User: The target is DUF3846 domain-containing protein, from Bacillota, and the binder is a nanobody. Residues are numbered sequentially along each chain.
Target sequence: MNVNEIREMYPEGTQIVLTEMRGENQMPYGLKGTVKFVDDAGQIHMKWENGSSLALNINEDTFEKVEAPQKISVILVEPGRYPKLIEIEDTLEAMQSLVEGDIEEYMPFDDEVAIICNEEGKMRGLPLNRAVYVDNKEMVDIIAGKFFICYAPIESEKFLSIPKELARKYEEKFKYPERFSQTIDGIEAKPYKPVSKDMER
Starting nanobody: QVKLEESGGGLVQAGGSLRLSCAASGRTLGLSIMGWFRQTPGKERELVAAIILQVGRPHYADSVKGRFTISRDNAKSTVYLQMNSLKPEDTAVYYCAAKSRITREWYWGPGTQVTVSS

Co-folded model of the target and the binder:
């Protein structure tokens, strides 16, 4: 592998996990570092988390790239608040943290979007958040607790960033928080404008 | 952790019908989509039909629209594919599939042969 190929594979900022650097007791298995540059001899200059500046040699040392976590754009909808477009890490842990529990995928709409909500939200007594309407008329569900909306094409293994056009549509659909009350005909949802600090997205 | 069991394949004359069944067992609560793929030798599996389990909304490949109908019975954790007006081009191994975007995995059945003779 020539120097240009090494530079292409290991650009500045590449995250590295060390497996082995023989004869270097200060360079343990699993040590993390960031690529600074590749010199004309093909040495990979590093900033290691232990403060070392020892360079990697692709022919002598064993190491692996660490891919940075991908982020996706989703619409966060919280009880009592306007929706907002946010970025989250594309990890189960980030999604669970956002809804405060195990997640459930719900796809009531004709668009390929999913509501990601707390699997046990109603059972745990989380505050009622938004009613879900199809065809702008029929209430088909009420979501408890925080949820978010993402793009979920049927052939994708992953939840994806919501496209801008769909984001505008669903931000408008869920714009106003709702109050829920029991009536003789069932639960009624009434939109309201919150008086809190949530005046902007 | 999810097991899929298919039934209903076989040999049928062109213009005929078959009904495939797929029963899911194990930890099925995280599944969002179940459906059917098919594969002929030397080609990649292709989606035939899928159903969004919570709402029962179907999705079909263009090549089967109007001829195939997917349905569900959530009480039995079972999905059905009614295949009508079968053509020789429909000959393939049909695989039941289930997807959880939460685990980012497809689960697959062992496959059932469908053969459409002229």
């Amino acid at each position: 592998m020539n120097v240009n190929e090494i530079r292409e594979m290991y650009p500045e900022g590449t995250q590295i996990v060390l497996t082995e650097m023989r004869g270097e007791n200060q360079m343990p298995y699993g040590l993390k570092g960031t690529v600074k540059f590749v010199d004309d001899a093909g040495q990979i200059h590093m900033k290691w988390e232990n403060g070392s500046s020892l360079a990697l040699n692709i022919n002598e040392d064993t190491f692996e790239k660490v891919e940075a976590p991908q982020k996706i754009s989703v619409i966060l909808v919280e009880p009592g608040r306007y929706p907002k477009l946010i970025e989250i890490e594309d990890t189960l842990e980030a999604m669970q943290s956002l809804v405060e529990g195990d997640i459930e995928e719900y796809m009531p709409f004709d668009d390929e979007v999913a509501i990601i909500c707390n699997e046990e939200g109603k059972m745990r007594g989380l505050p009622l958040n938004r009613a879900v309407y199809v065809d702008n008329k029929e209430m088909v569900d009420i979501i408890a607790g925080k949820f978010f909306i993402c793009y979920a094409p049927i052939e994708s293994e992953k939840f994806l960033s919501i496209p801008k056009e769909l984001a505008r549509k669903y931000e408008e659909k869920f714009k106003y928080p709702e109050r829920f009350s029991q009536t003789i005909d069932g639960i009624e949802a009434k939109p309201y404008k919150p008086v809190s600090k949530d005046m902007e997205r | 952790q999810v097991k899929l069991e298919e039934s209903g394949g076989g040999l049928v004359q062109a213009g005929g019908s078959l009904r495939l069944s797929c029963a899911a067992s194990g930890r099925t609560l995280g599944l969002s989509i179940m459906g059917w793929f098919r594969q002929t030798p030397g080609k990649e599996r292709e989606l035939v039909a899928a159903i969004i389990l919570q709402v029962g909304r179907p999705h079909y490949a263009d090549s089967v629209k109007g001829r195939f109908t997917i349905s569900r019975d959530n009480a039995k954790s079972t999905v059905y594919l009614q295949m009508n007006s079968l053509k020789p081009e429909d000959t393939a191994v049909y695989y039941c599939a289930a997807k959880s975007r939460i685990t980012r995995e497809w689960y697959w059945g062992p496959g059932t042969q469908v053969t459409v003779s002229s």
Every verdict on binding here comes from a computed estimate of the interface, and the structures are modelled too; nothing is measured. Trial 1 is p.Arg57Trp, in CDR2. How does it do?

Expert: It underperforms the starting design in silico, so Arg57 stays. In the start, Arg57 rests against the target's Phe109 and Asp110 and its side chain hydrogen-bonds to the backbone of Met107 and Phe109. Trp57 has no reliably modelled placement. Trp is bulky and lacks Arg's charge, so it probably cannot replace those polar contacts.

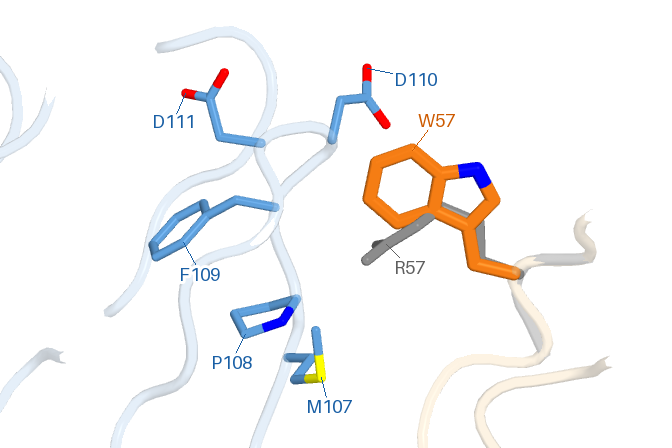
Binder mutation p.Arg57Trp laid onto the earlier pose, with the old side chain gray, the new one orange and target residues Met107, Phe109 and Asp110 among those in blue. Dashes in these pictures mark polar contacts in a single prediction; the discussion ignores those that don't recur across predictions.

User: Trial 2 goes to CDR3 with p.Ile102Val/p.Arg104Lys. Both swaps look conservative. What is the result?

Expert: The pair underperforms the running best, still the start. Ile102 sits against the target's Ile103, while Arg104 forms a salt bridge with Asp90, hydrogen-bonds to that residue's backbone and lies along Lys158, a neighbor of like charge. Neither new side chain is placed with confidence. Lys keeps the positive charge, so loss of charge cannot be the reason, and the contacts don't show what is.

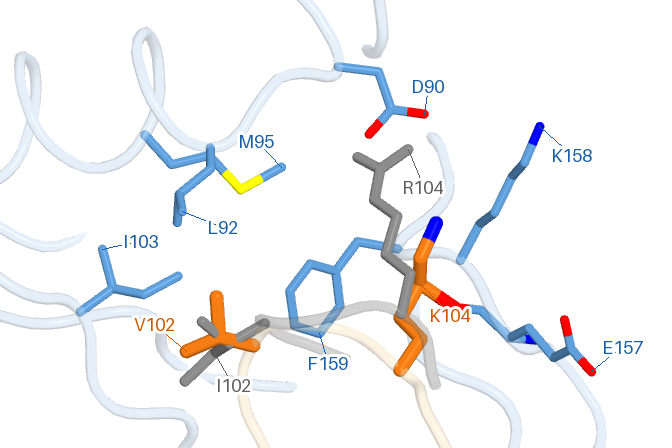
Binder mutations p.Ile102Val and p.Arg104Lys near target residues Asp90, Ile103 and Lys158.

User: Trial 3 is p.Gln54His/p.Ile102Asp/p.Arg104Asn, spanning CDR2 and CDR3. Does it change the ranking?

Expert: No, this triple also underperforms in silico. Gln54 touches the target's Tyr106 and its side chain hydrogen-bonds to the backbone of Glu105; Ile102 and Arg104 hold the contacts described in trial 2. None of the replacements has a dependable position. Asp102 would put a charge beside apolar Ile103, and Asn104 gives up the charge that pairs with Asp90. Either could plausibly hurt, but the trial can't separate them.

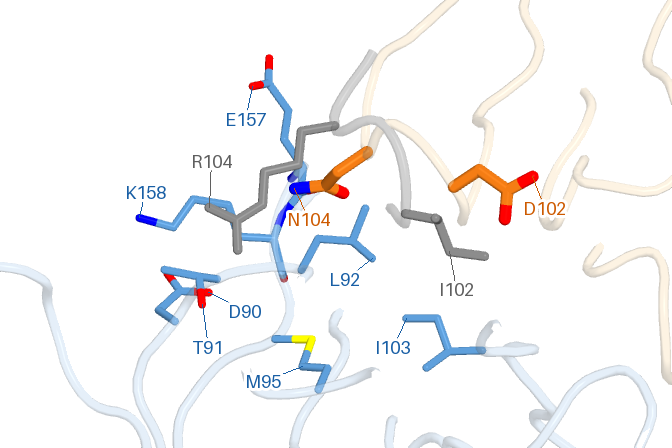
Binder mutations p.Ile102Asp and p.Arg104Asn laid onto the earlier pose, near target residues Asp90, Ile103 and Lys158.

User: Trial 4 returns to position 57 with p.Arg57Val. What happens with a small apolar side chain there?

Expert: It outperforms the start in silico, and Val57 is carried forward. The hydrogen bonds to the backbone of Met107 and Phe109 disappear, as does the contact with Phe109; Val57 simply rests against Asp110. The gain despite fewer polar contacts suggests that a compact apolar residue suits this spot better than a long charged one or a large aromatic one.

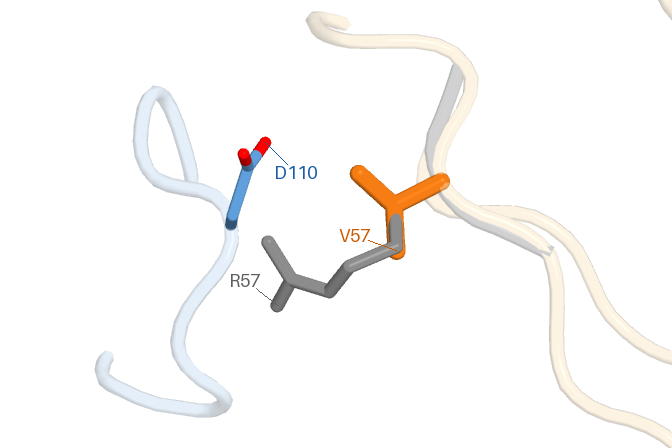
Binder mutation p.Arg57Val beside target residue Asp110, with the old binder laid onto the new pose.

User: Trial 5 is p.Ser32Trp/p.Ile52Asp/p.Ile102Leu, one mutation in each CDR. How does it compare with the Val57 design?

Expert: It underperforms by a wide margin, and the running best is unchanged. There, Ser32 hydrogen-bonds to the target's Glu105, Ile52 sits against Met107 and Ile102 against Ile103. The model places none of the new side chains convincingly. Asp52 would set a charge against apolar Met107, a likely handicap, though the blame can't be assigned within the set.

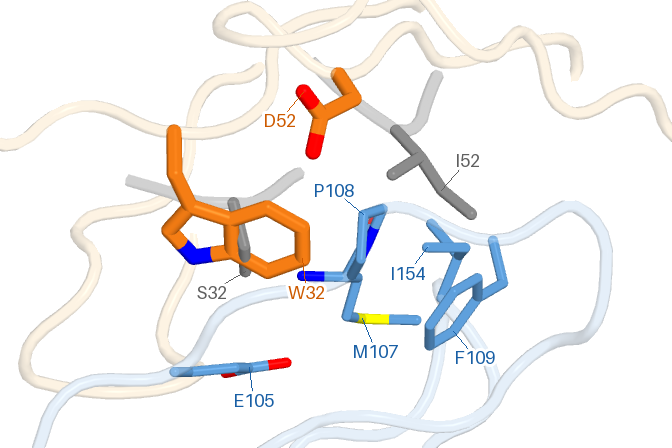
Binder mutations p.Ser32Trp and p.Ile52Asp near target residues Glu105, Met107 and Ile154.

User: Trial 6 pairs p.Val55Thr in CDR2 with p.Glu105Lys in CDR3. Does reversing the charge at binder position 105 help?

Expert: Not in this pairing, which underperforms the running best. Val55 rests against the target's Pro108, and the binder's Glu105 has no steady partner. Neither Thr55 nor Lys105 is modelled with confidence. Thr is about the size of Val but more polar, which may suit Pro108 less well; which mutation costs more stays open.

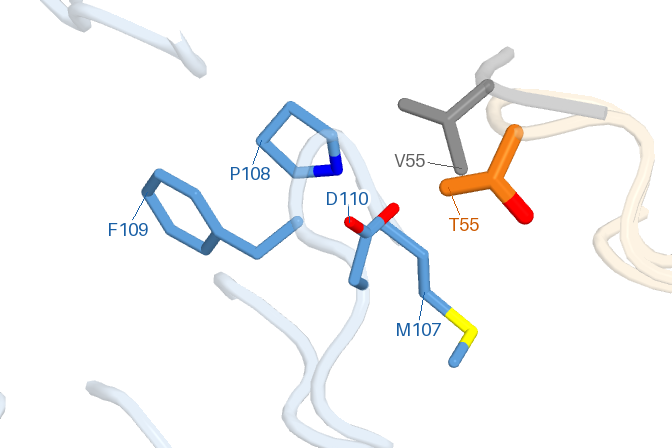
Binder mutation p.Val55Thr near target residues Met107, Pro108, Phe109 and Asp110.

User: Trial 7 is p.Gln54Asn/p.Ile102Val. Is a slight trim at both positions tolerated?

Expert: It underperforms badly in silico. Gln54 lies against the target's Tyr106 and Ile102 against Ile103, and the shortened replacements have no trustworthy placement. Both keep their chemical character but lose length, so reduced reach is a reasonable suspicion, with no way to divide it between them.

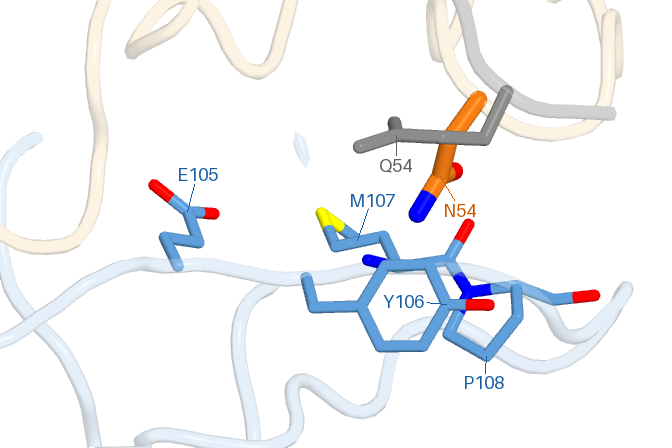
Binder mutation p.Gln54Asn laid onto the earlier pose, near target residues Glu105, Tyr106, Met107 and Pro108.

User: Trial 8 is p.Ile52Pro/p.Val55Thr/p.Glu105Lys, which adds Pro52 to the pair from trial 6. Does that alter the picture?

Expert: The triple falls far behind the running best, a heavier loss than the pair showed. Ile52 touches the target's Met107 and Val55 touches Pro108, but the model gives no firm position for any replacement. Pro is apolar yet rigid, so it may disturb the CDR2 loop in this background.

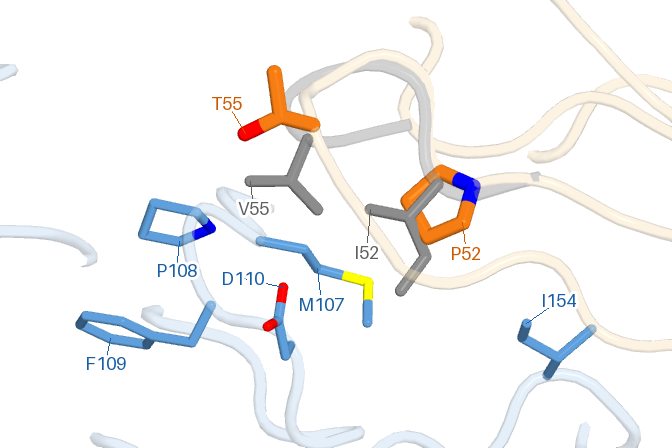
Binder mutations p.Ile52Pro and p.Val55Thr laid onto the earlier pose, near target residues Met107, Pro108 and Ile154.

User: Trial 9 is p.Arg27Lys/p.Arg104Lys, in CDR1 and CDR3. Both keep a positive charge. Is that enough?

Expert: Evidently not: the pair underperforms by a large margin. Arg27 forms a salt bridge with the target's Glu119, and Arg104 forms one with Asp90. Neither Lys is confidently placed. With charge conserved at both sites, the setback may reflect Arg's larger, more versatile polar group, but that remains a guess.

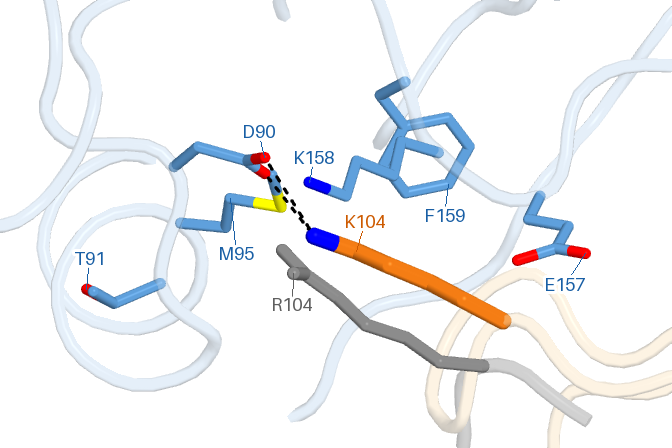
Binder mutation p.Arg104Lys near target residues Asp90, Glu157 and Lys158.

User: Trial 10 tests p.Val55Thr alone. What does it do without companions?

Expert: By itself it underperforms strongly in silico, so Val55 stays. Val55's contact is with the target's Pro108, and Thr55 has no reliable pose. The added polarity beside an apolar partner is a possible cause. This is the isolated test that trials 6 and 8 lacked, and it shows Thr55 to be costly in this background.

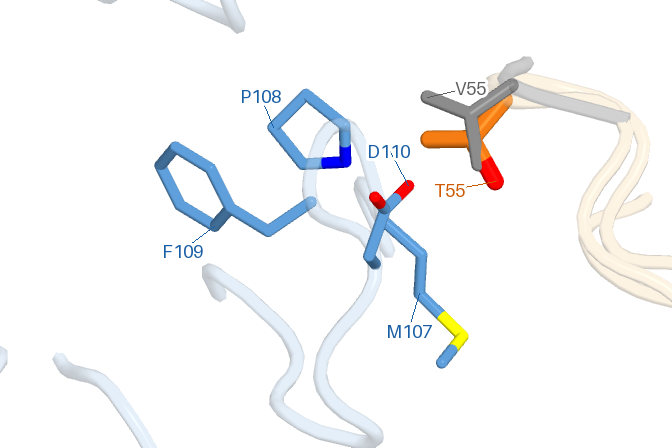
Binder mutation p.Val55Thr laid onto the earlier pose, near target residues Met107, Pro108, Phe109 and Asp110.

User: Trial 11 puts Thr55 together with a new CDR3 residue: p.Val55Thr/p.Ile102Lys. How does this pair fare?

Expert: It outperforms the running best in silico, and both mutations are carried forward. Thr55 now rests against the target's Tyr106 and Pro108 and its side chain hydrogen-bonds to the backbone of Met107. Lys102 trades the contact with Ile103 for a salt bridge with Glu119. The whole pose shifts: Arg104 now pairs with the target's Glu105, while Ser32 and Arg101 let go of it. Since Thr55 alone fails, its value appears to depend on context; Lys102 alone is untested.

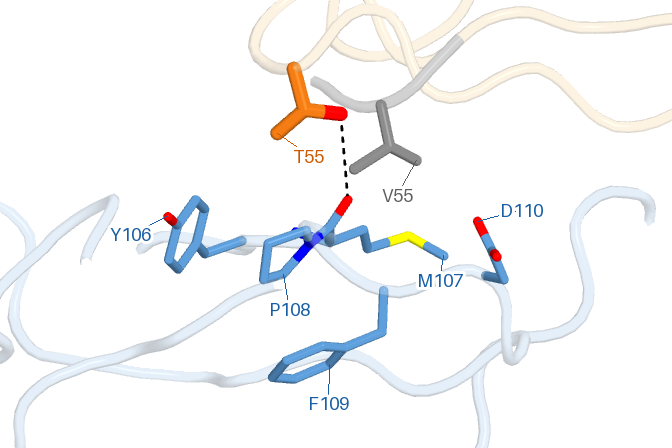
Binder mutation p.Val55Thr near target residues Tyr106, Met107 and Pro108.

User: Trial 12 is p.Gln54Met/p.Trp106Tyr, in CDR2 and CDR3. Can Tyr stand in for Trp106?

Expert: This pair underperforms heavily. Met54 keeps the contact with the target's Tyr106. Trp106 had rested against Ile154 and Glu157, with its side chain hydrogen-bonded to the backbone of Glu155 and its own backbone hydrogen-bonded to Glu157. Tyr106 retains only a side-chain hydrogen bond to the backbone of Ile154. The smaller aromatic ring may cover less surface, though Met54 could also contribute.

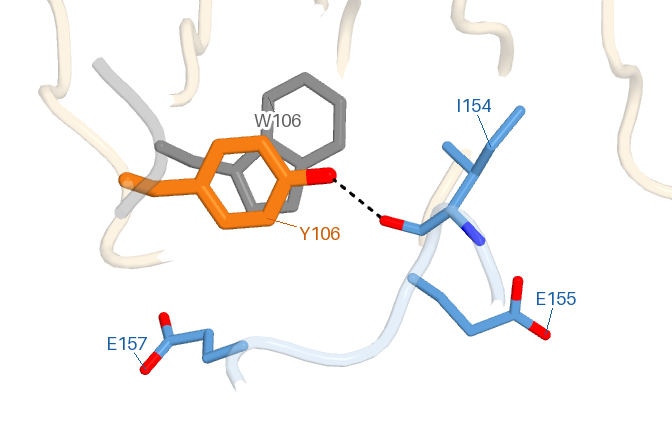
Binder mutation p.Trp106Tyr near target residues Ile154, Glu155 and Glu157.

User: Trial 13 is p.Trp106Ile alone. What does an aliphatic side chain do there?

Expert: It underperforms by a wide margin, and Trp106 remains. Ile106 has no dependable placement, so its contacts can't be read. Ile is smaller and cannot form Trp's side-chain hydrogen bond to the backbone of the target's Glu155, a likely part of the deficit in this background.

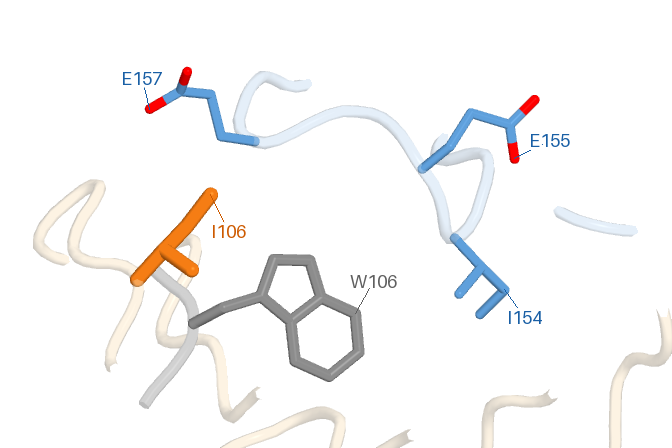
Binder mutation p.Trp106Ile near target residues Ile154, Glu155 and Glu157.

User: Trial 14 is p.Ile52Leu/p.Gln54Arg/p.Arg104Leu. How does it rank?

Expert: Far below the running best. Leu52 still touches the target's Met107, and Arg54 keeps Tyr106 while adding a salt bridge with Asp141. Leu104, however, loses Arg104's salt bridge with Glu105 and its side-chain hydrogen bonds to the backbone of Pro153 and Ser156, settling against Met95, Ile103, Glu105 and Phe159 instead. The pose moves as well. An apolar side chain can't replace Arg's charge, which probably matters, but no mutation is isolated.

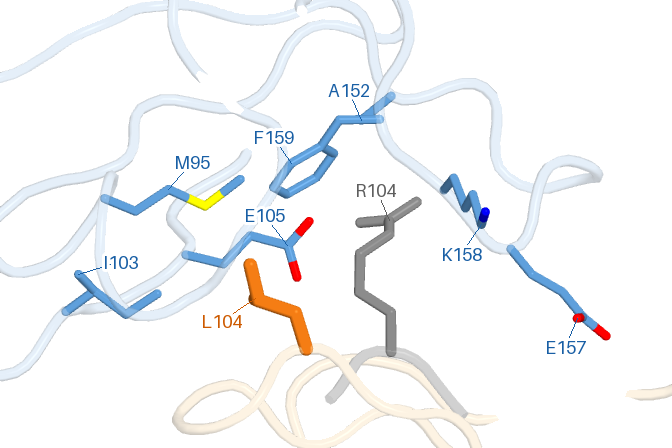
Binder mutation p.Arg104Leu near target residues Met95, Ile103, Glu105 and Phe159.

User: Trial 15 is p.Ile33Leu/p.Ile52Tyr, in CDR1 and CDR2. Do these make better use of the apolar surface?

Expert: The prediction says no; the pair underperforms strongly. Leu33 keeps its contact with the target's Ile154, and Tyr52 touches both Met107 and Ile154. Meanwhile Trp106 loses its hydrogen bonds with Glu155 and Glu157 and its contact with Glu157. The larger Tyr may crowd its surroundings, but the pair doesn't show which change is responsible.

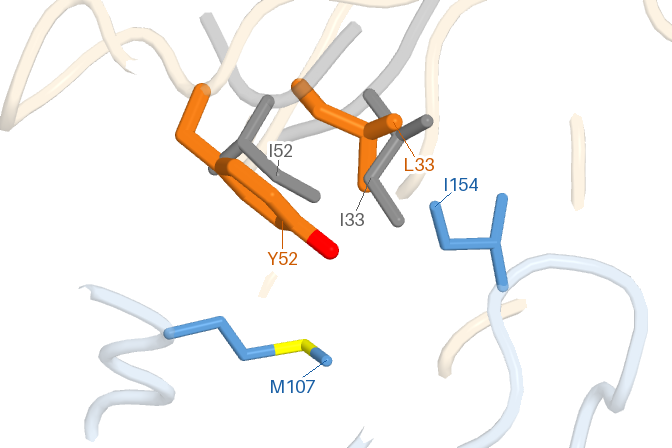
Binder mutations p.Ile33Leu and p.Ile52Tyr near target residues Met107 and Ile154.

User: Trial 16 brings back p.Glu105Lys, this time alone and alongside Thr55 and Lys102. What is the outcome?

Expert: It outperforms the running best in silico, and Lys105 is carried forward. The binder's Glu105 had been lying against the target's Glu157, an unfavorable meeting of like charges. Lys105 turns it into a salt bridge, the likeliest reason for the gain. Arg104 also adds a side-chain hydrogen bond to the backbone of Glu157.

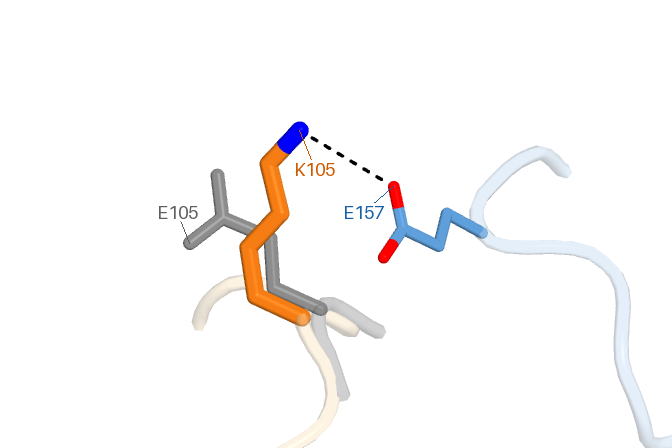
Binder mutation p.Glu105Lys beside target residue Glu157.

User: Trial 17 is p.Ala50Ser/p.Ile52Pro/p.Trp106Ile. Two of these have appeared before. What happens when they come together?

Expert: As a set they outperform the running best in silico, and all are carried forward. Ser50 firms up a marginal contact with the target's Ile154, Pro52 keeps Met107, and Ile106 holds Glu155 and Glu157 but drops Ile154. Nearby, Phe37 reaches Ile154, Thr55 Met107 and Val57 Phe109, while Lys105 loses its salt bridge with Glu157. Smaller side chains at 52 and 106 may let the surfaces fit more closely, but none earns the credit alone.

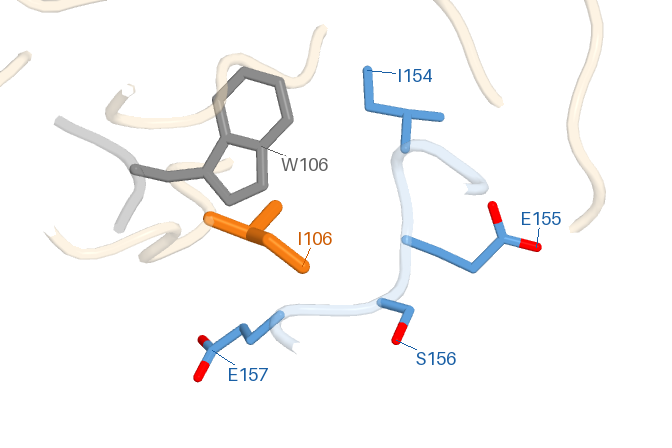
Binder mutation p.Trp106Ile near target residues Ile154, Glu155 and Glu157.

User: Trial 18 is p.Val57Ile. Does one more carbon in the side chain matter?

Expert: Hardly: it performs on a par with the running best in silico, so Val57 is kept. Both side chains rest against the target's Pro108, Phe109 and Asp110. The shared apolar character and similar size fit that result.

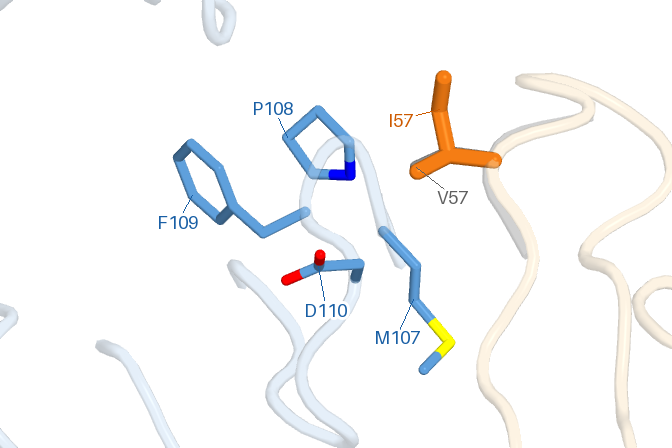
Binder mutation p.Val57Ile near target residues Pro108, Phe109 and Asp110.

User: Which design stands as the best overall?

Expert: The one from trial 17, which far outperforms the start in silico. It carries p.Ala50Ser/p.Ile52Pro/p.Val55Thr/p.Arg57Val/p.Ile102Lys/p.Glu105Lys/p.Trp106Ile.
Final nanobody: QVKLEESGGGLVQAGGSLRLSCAASGRTLGLSIMGWFRQTPGKERELVASIPLQTGVPHYADSVKGRFTISRDNAKSTVYLQMNSLKPEDTAVYYCAAKSRKTRKIYWGPGTQVTVSS

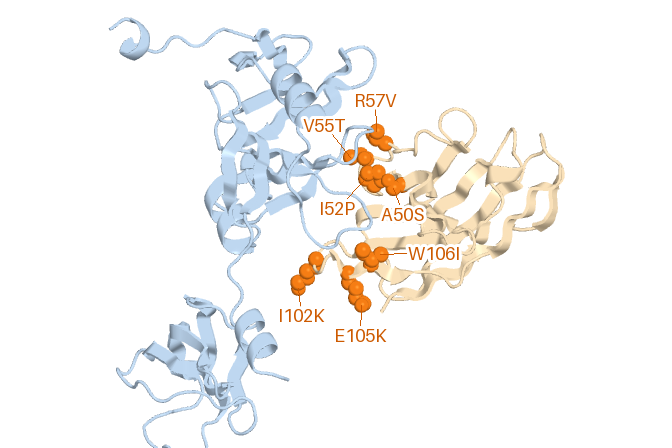
The whole final complex, with the target pale blue, the binder pale orange and the side chains that differ from the start shown as orange spheres.

User: So what does this target want from a binder?

Expert: The predictions favor a compact, mostly apolar CDR2 against the target's 106–110 stretch, and a positively charged CDR3 beside its acidic residues.

In CDR2, position 57 has the clearest lesson: Val beats Arg, Ile equals Val, and bulky Trp loses to Arg. Position 52 favors an apolar residue facing Met107, but Pro succeeds only alongside Ser50 and Ile106. Thr55 hydrogen-bonds to the backbone of Met107 in the final model, yet it fails alone and succeeds only once Lys102 joins it. Gln54 is best left alone, since every set that replaces it loses, though none isolates it.

In CDR3, Arg104 looks central, with its salt bridge to the target's Glu105 and side-chain hydrogen bonds to the backbone of Ser156 and Glu157. Lys, Asn and Leu all appear there only in losing sets. Lys105 helps by itself in the later background, consistent with the acidic Glu157 nearby. Ile106 is conditional: poor alone, favorable with Ser50 and Pro52.

What to avoid, on these predictions, is a large aromatic at 57, an acidic residue at 105 facing Glu157 and, more tentatively, the loss of Arg104. A mutation that fails in one background can still deserve another trial after its neighbors change.